Designing a minibinder for a PqqD family chaperone

The target is a lasso peptide biosynthesis PqqD family chaperone from Eubacteriales, or possibly one domain of it: MKEIREITLETTIKQIEDIDTSDIDGEKIMMNLDTGSYFMLNEIATHIWDLTEQPVRIEEVVKYLLGEYEIDEITCKEQVLGLVIELYKHQLITIV

The starting design is a 64-residue minibinder: SEKAREEAVELFIEDIVKNYREVKEYSKKYFGFYEYKNPLIDYSLISLEDFKEAVRIAKEILNQ

Folding the sequences together gives this model.
Amino acid sequence: MKEIREITLETTIKQIEDIDTSDIDGEKIMMNLDTGSYFMLNEIATHIWDLTEQPVRIEEVVKYLLGEYEIDEITCKEQVLGLVIELYKHQLITIV
Amino acid sequence: SEKAREEAVELFIEDIVKNYREVKEYSKKYFGFYEYKNPLIDYSLISLEDFKEAVRIAKEILNQ
Repeated sequence: MKEIREITLETTIKQIEDIDTSDIDGEKIMMNLDTGSYFMLNEIATHIWDLTEQPVRIEEVVKYLLGEYEIDEITCKEQVLGLVIELYKHQLITIV
Repeated sequence: SEKAREEAVELFIEDIVKNYREVKEYSKKYFGFYEYKNPLIDYSLISLEDFKEAVRIAKEILNQ
């Protein structure tokens, strides 16, 4: 089973609970003690992360970002899906 | 040990400062998600409290 083929705009996602995070000026840092690494999300990726605090459909995330940023729809969909896939690979979000 | 923990935290702060500057420079173009694995840092010695304090200190350094 290839995880990236199961994530579409219709997929509902939610960030995992109990992840240790902190902020530097609206950009998030997340600690992964299990793998010995940490993550940084830029401002836009941090907005996406915050939207996943409660279950949310990916198409709703895209819709929200198109209203907040000057980004074309095709690019937004591609980059949101790409980010979600990366977050899922790192076990930072789940599919609800 | 406490000395090993302190060294790990100091390296972590330095790593955050360095990598944050790169993220900030790059962030205006793309949705940015970056993973950092510095083999010199023993993350097993870094508590949640250490993590929060390290970020606070890194922020102070970056604002200078």

The site spans the target's strands, including Tyr38 and Met40, the loop residue Asn42, and helices bearing Ile44, Leu83 and His90. The binder covers it with two helices, a strand and their connecting loops. Every structure and binding outcome here is computed, and none is measured.

1. Q: What do Ile16→Leu and Val55→Ser do together? Binder Ile16 rests on target Tyr38 and Met40, and Val55 on target Ser22, Ile24 and Ile29.

A: Predicted binding is about the same, so neither is kept. Leu16 meets target Ile29 and Tyr38, while Ser55 hydrogen-bonds to target Ser22, perhaps offsetting lost packing.

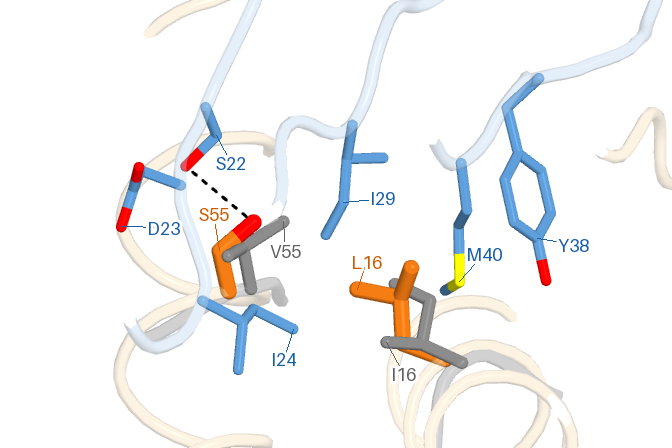
Ile16→Leu and Val55→Ser, with old side chains gray, new ones orange, and target residues including Ser22, Ile29 and Tyr38 blue. In every panel, a dashed line is a polar contact in that particular model; the text goes by what most predictions agree on, which may be fewer bonds.

2. Q: How about Ser27→Phe with Lys37→Pro? Binder Ser27 shares a backbone hydrogen bond with target Asn42, and Lys37 touches target Ser37.

A: The pair is predicted to diminish binding. Phe27 lies against target Glu27 and Asn42 without that bond, Pro37 only grazes the target, and binder Val55 loses target Ile24. Either mutation could be responsible.

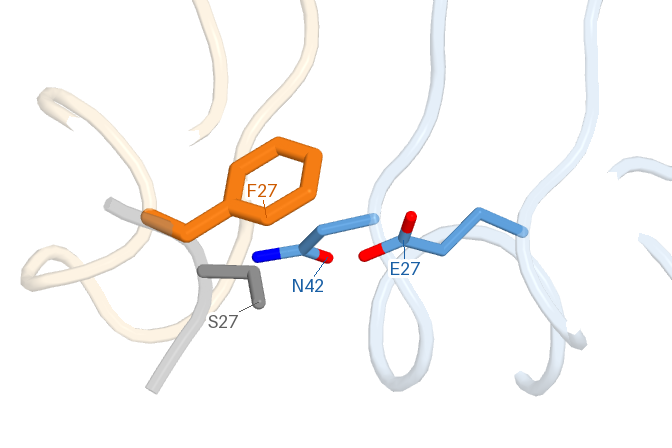
Ser27→Phe beside target Glu27 and Asn42.

3. Q: What follows from Tyr20→Phe, where the binder's ring sits against target Ile24, Glu27 and Met40?

A: Expected binding holds steady, and Tyr20 stays. Phenylalanine keeps the same neighbours, suggesting that the hydroxyl adds little here.

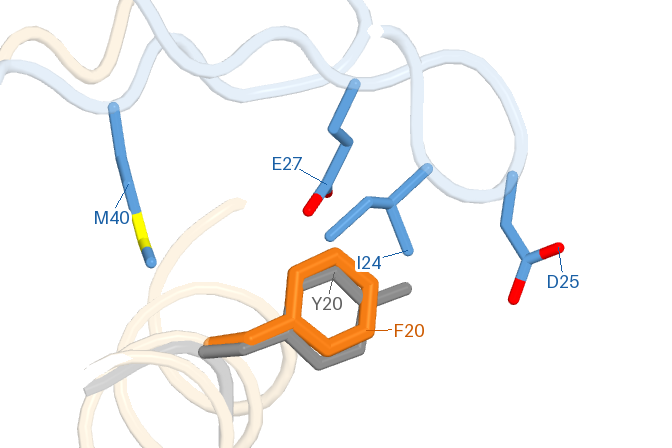
Tyr20→Phe among target Ile24, Asp25, Glu27 and Met40.

4. Q: Binder Asn19 hydrogen-bonds to target Tyr38 and touches target Met40. What does Asn19→Leu do?

A: This variant is expected to be a weaker binder. Leucine touches both residues, but its side chain cannot hydrogen-bond, a likely cost. Elsewhere, binder Ile16 gains target Ile29, while binder Tyr36 and Val55 lose some packing.

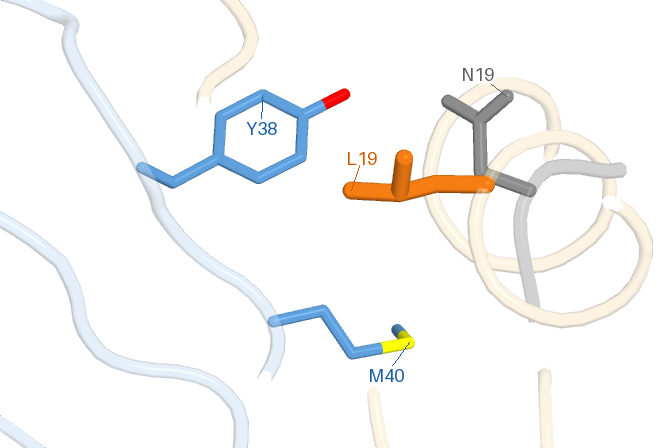
Asn19→Leu beside target Tyr38 and Met40.

5. Q: What about Tyr30→Asn, at a binder loop position that makes a backbone hydrogen bond with target Asn42?

A: Predicted binding is essentially unchanged, so the mutation is set aside. Asn30 keeps the bond, which apparently does not need an aromatic ring.

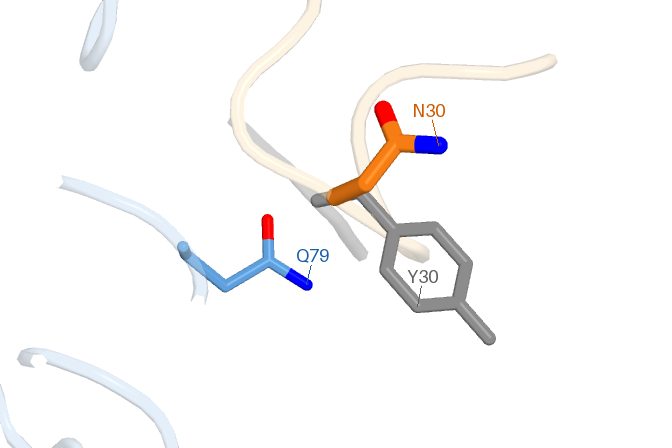
Tyr30→Asn near target Gln79.

6. Q: Binder Phe33 sits among target Phe39, Leu41, Leu83, Glu86, Leu87, His90 and Leu92. How does Phe33→Asn fare?

A: It is a predicted loss. Asn33 reaches only target Leu83, and binder Gly32 loses a hydrogen bond to target Asn42. A small polar side chain probably leaves this largely hydrophobic pocket underfilled.

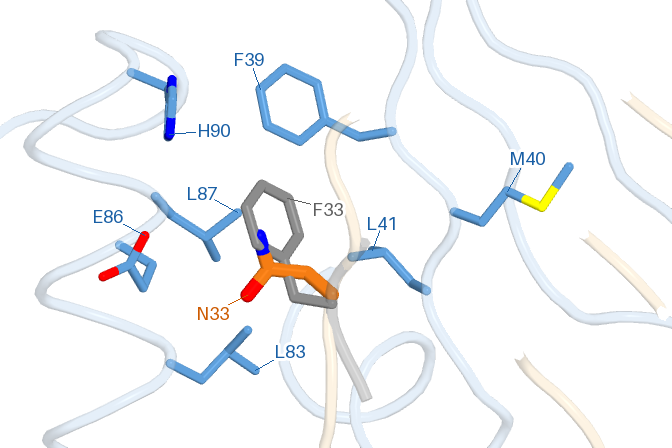
Phe33→Asn with target Phe39, Leu41, Leu83 and His90.

7. Q: What happens with Ile16→Lys and Lys24→Arg? Binder Ile16 leans on target Tyr38 and Met40, while Lys24 just brushes target Glu27.

A: The predicted loss is large. No reliable bound arrangement emerges, so the new contacts are unknown. A charge on the nonpolar patch at binder position 16 is a plausible cause, but neither mutation is tested alone.

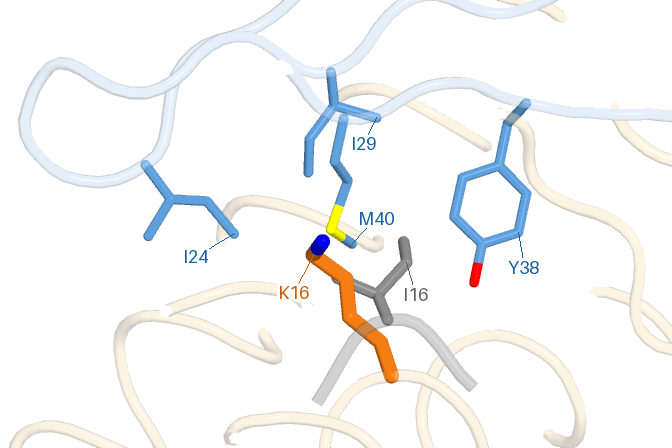
Ile16→Lys laid onto the earlier design's pose, near target Ile24, Ile29, Tyr38 and Met40.

8. Q: Binder Lys52 hydrogen-bonds to the backbone of target Thr21. What comes of Lys52→Asn?

A: Modelled binding is much the same, and Lys52 stays. Asn52 scarcely reaches target Thr21 and Ser22, while binder Tyr20 gains a hydrogen bond to target Glu27. The lysine's bond may be minor or compensated.

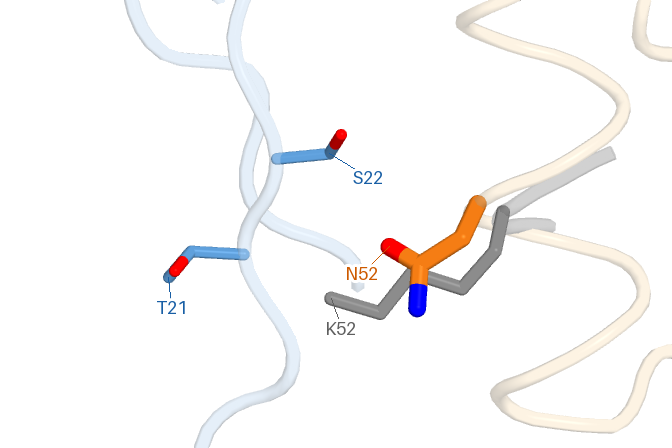
Lys52→Asn beside target Thr21 and Ser22.

9. Q: Binder Tyr34 pairs backbone to backbone with target Met40. What does Tyr34→Glu do?

A: It is predicted to diminish binding sharply, and the binder cannot be placed with confidence. The backbone contact alone does not explain this. Losing the ring or adding a charge may unsettle the paired strand.

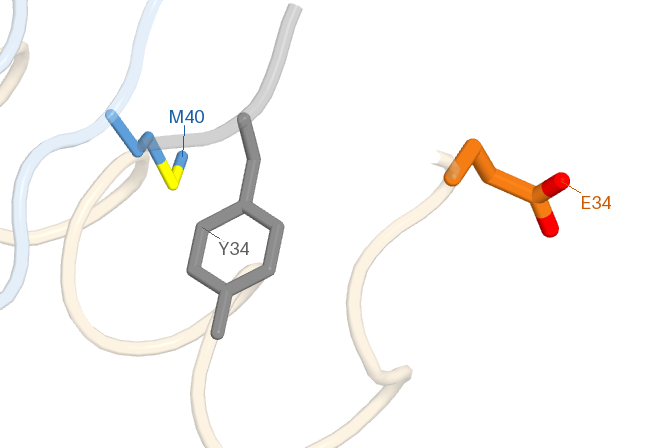
Tyr34→Glu laid onto the earlier design's pose, beside target Met40.

10. Q: And Asp15→Lys with Tyr34→Ile? Binder Asp15 touches and hydrogen-bonds to target Tyr38, while Tyr34 pairs with target Met40.

A: This is expected to be a much weaker binder, again with no dependable placement. Isoleucine generally suits strands, so the missing ring or the charge reversal at position 15 may matter, though their effects cannot be separated.

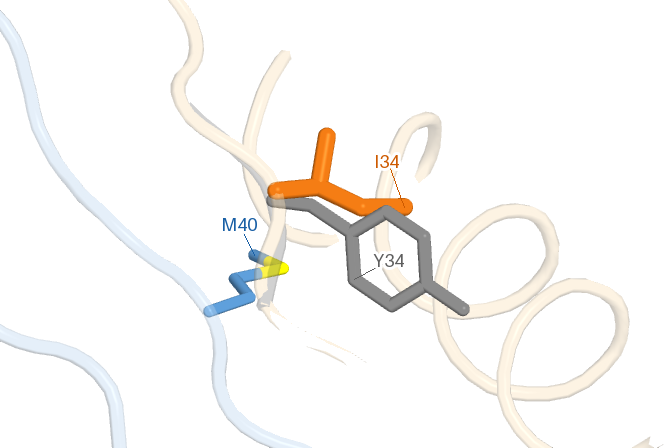
Tyr34→Ile beside target Met40.

11. Q: Binder Glu35 hydrogen-bonds to target Ser37 and lies against target Phe39 and His90. How does Glu35→Ile compare?

A: Predicted binding is comparable, so Glu35 remains. Isoleucine loses the Ser37 contact but keeps the other two, suggesting that nonpolar packing can suffice here.

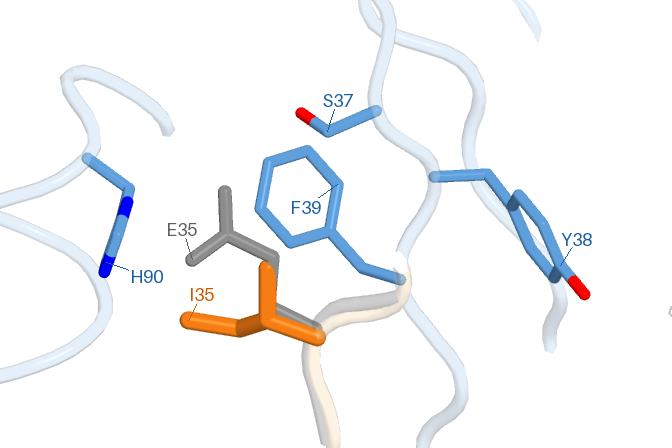
Glu35→Ile with target Ser37, Tyr38, Phe39 and His90.

12. Q: What do Gly32→Lys and Leu62→Ile do? Binder Gly32 hydrogen-bonds through its backbone to target Asn42, and Leu62 touches target Ile24.

A: They bring a predicted loss. Ile62 retains its contact, and Lys32 keeps the backbone pairing but drops another bond to target Asn42. The loop may prefer glycine's flexibility, although that mutation is not isolated.

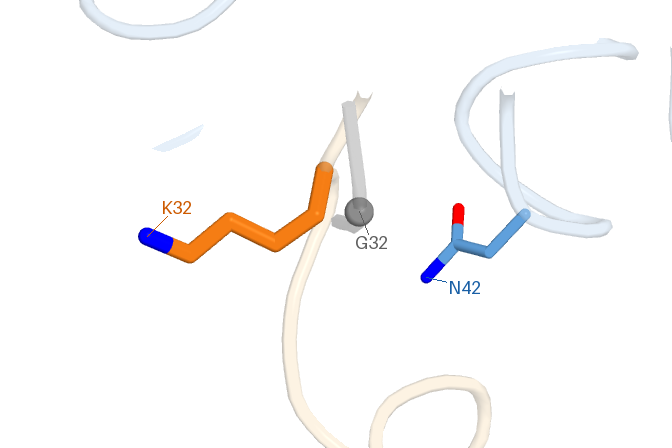
Gly32→Lys beside target Asn42.

13. Q: What about Phe33→Leu, where the binder's ring occupies the pocket around target Phe39, Leu83 and His90?

A: Expected binding is about level, and Phe33 stays. Leucine gives up target Leu83 and His90 but holds Phe39, Leu41, Glu86, Leu87 and Leu92. Hydrophobic bulk seems to matter more than aromaticity.

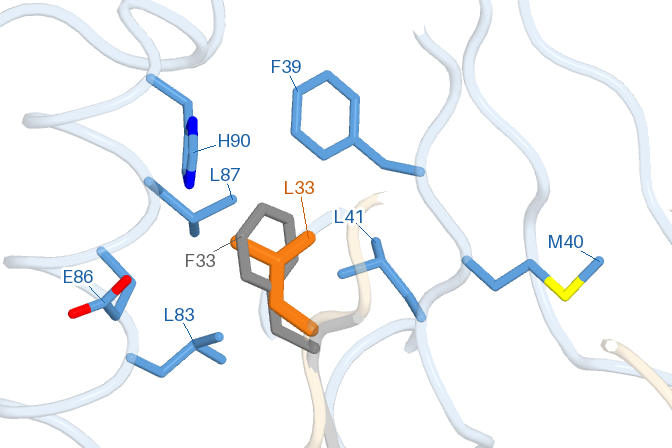
Phe33→Leu with target Phe39, Leu41, Glu86 and Leu87.

14. Q: Leu48, in the binder's second helix, rests on target Asp20. What does Leu48→Pro do?

A: It is predicted to boost binding, and this variant becomes the best design so far. Pro48 also touches target Asp20, so the contacts do not explain the gain. Proline may steady the beginning of the helix.

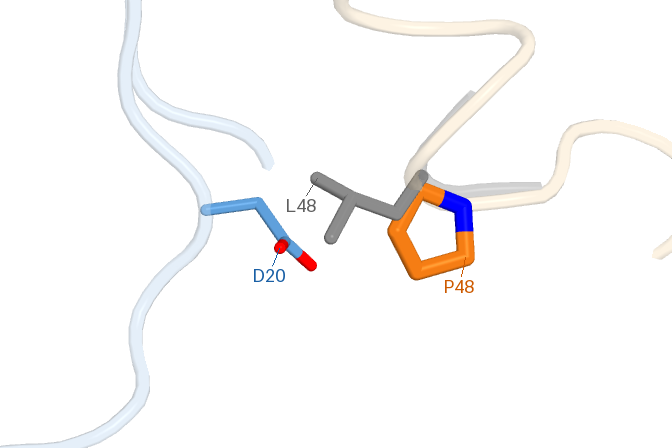
Leu48→Pro beside target Asp20.

15. Q: With Pro48 in place, how does Asn19→Leu fare? Binder Asn19 still hydrogen-bonds to target Tyr38 and touches target Met40.

A: The result is a large predicted loss. Leu19 touches both without the bond, and binder Asp15 and Ile16 lose their packing against target Tyr38. New contacts appear elsewhere, but Asn19 seems to help organize this patch.

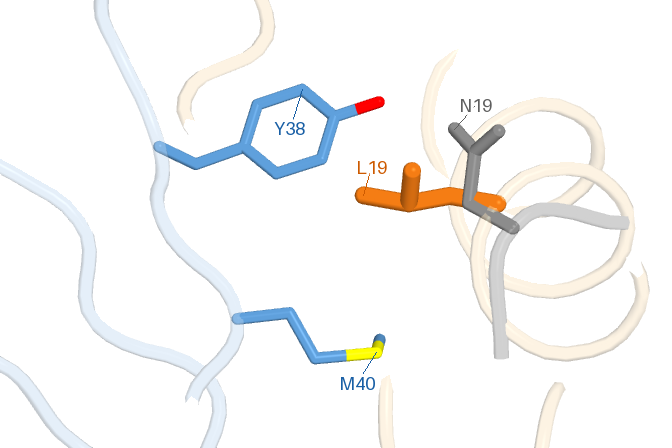
Asn19→Leu with target Tyr38 and Met40.

16. Q: What comes of Tyr30→Pro, where the binder makes a backbone hydrogen bond with target Asn42?

A: It gives a predicted gain and joins Pro48 in the best design so far. The bond persists, binder Lys29 adds another to target Asn42, and binder Tyr34 and Glu35 gain packing against target Met40 and His90, respectively. Since asparagine here changes little, proline's rigidity may be what helps.

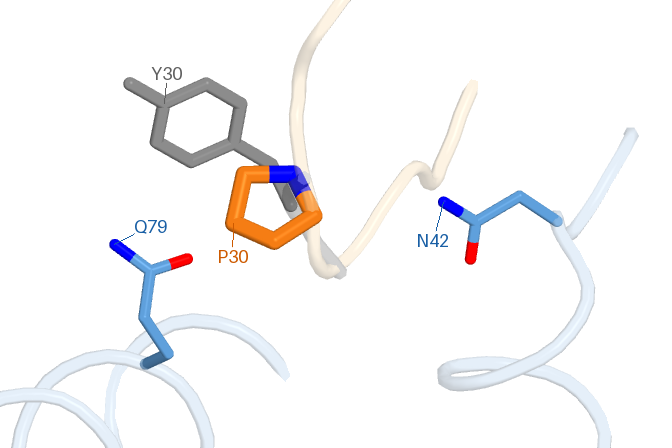
Tyr30→Pro near target Asn42 and Gln79.

17. Q: Binder Phe31 nestles among target Ile44, Ile48, Leu65, Ile71, Gln79 and Val80. What does Phe31→Asn do?

A: The variant is expected to be a weaker binder. Asn31 touches only target Leu83, and binder Lys29, Pro30 and Gly32 lose hydrogen bonds to target Asn42. The ring probably anchors the whole loop in this hydrophobic hollow.

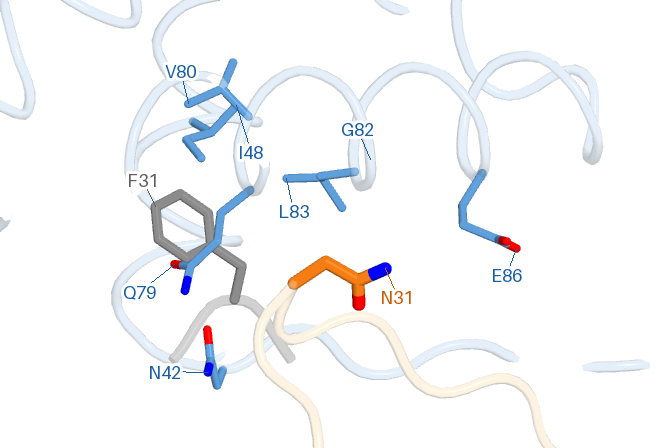
Phe31→Asn with target Asn42, Ile48, Gln79, Val80 and Leu83.

18. Q: How about Phe33→Tyr, adding a hydroxyl to the binder ring that sits among target Phe39, Leu41, His90 and Leu92?

A: It is predicted to diminish binding greatly. Tyr33 hydrogen-bonds to target His90 but loses target Leu41 and Leu92, and binder Glu35 slips off His90. The pocket likely accommodates a polar tip poorly, consistent with the leucine and asparagine variants.

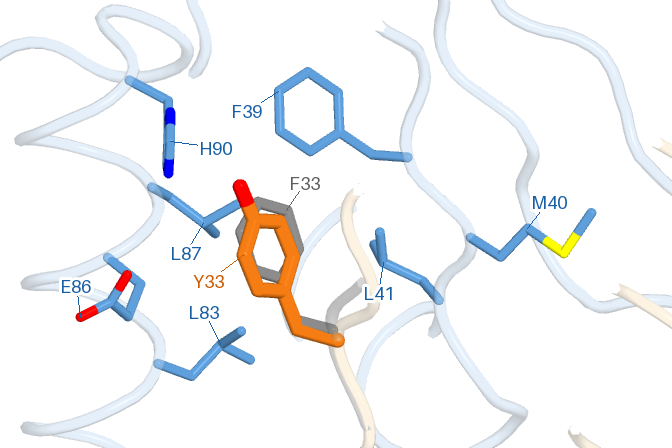
Phe33→Tyr with target Phe39, Leu41, Leu87 and His90.

19. Q: What do Ala54→Ser and Asn63→His do? Binder Ala54 has no consistent target contact, and Asn63 only skims target Asp25.

A: This variant is expected to be a stronger binder, and both mutations are kept. His63 hydrogen-bonds to target Asp25, while Ser54 makes no lasting contact. The new bond is a plausible reason, but neither mutation can be credited alone.

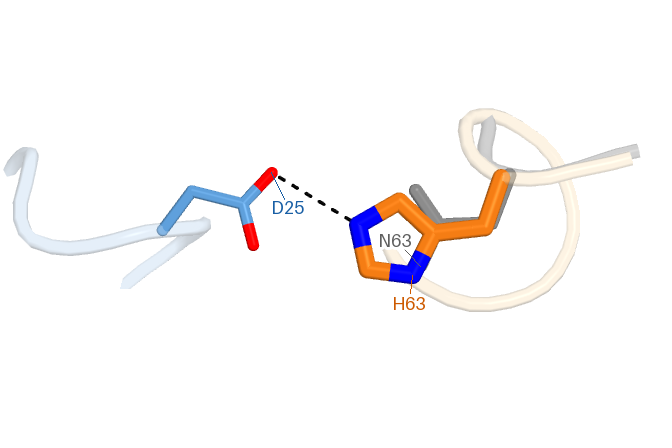
Asn63→His beside target Asp25.

The best design overall carries Tyr30→Pro, Leu48→Pro, Ala54→Ser and Asn63→His, and is expected to be a much stronger binder than the start: SEKAREEAVELFIEDIVKNYREVKEYSKKPFGFYEYKNPLIDYSLISPEDFKESVRIAKEILHQ

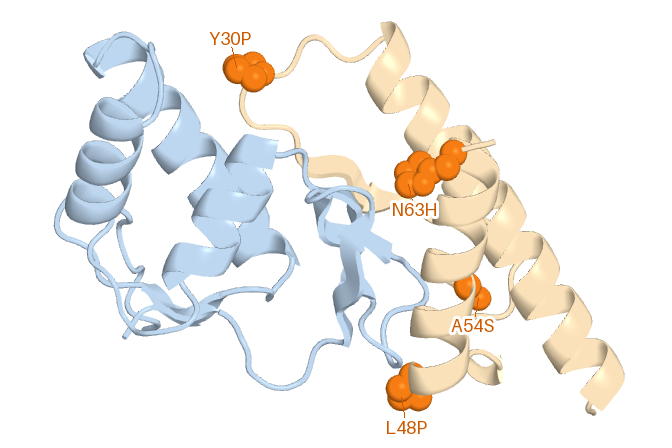
The whole final complex, with the target pale blue, the binder pale orange, and side chains that differ from the start as orange spheres.

The predictions favor hydrophobic anchors at binder positions 31 and 33: phenylalanine at the first, and phenylalanine or leucine at the second. Around them, the binder's loop hydrogen-bonds to target Asn42, and its Tyr34 and Tyr36 pair with the backbone of target Met40 and Tyr38. Binder position 19 appears to need a side chain that hydrogen-bonds to target Tyr38. Proline is favored at binder positions 30 and 48, as is Ser54 together with His63.

The predictions argue against asparagine at either anchor, tyrosine at 33, leucine at 19 and glutamate at 34. Lysine at binder position 15, 16 or 32 is suspect, as are Phe27, Ile34 and Pro37, though each appears only alongside another mutation. Binder positions 20, 35 and 52 look more forgiving, while the modelled interface does best with its anchors nonpolar and the bonds to target Tyr38 and Asn42 intact.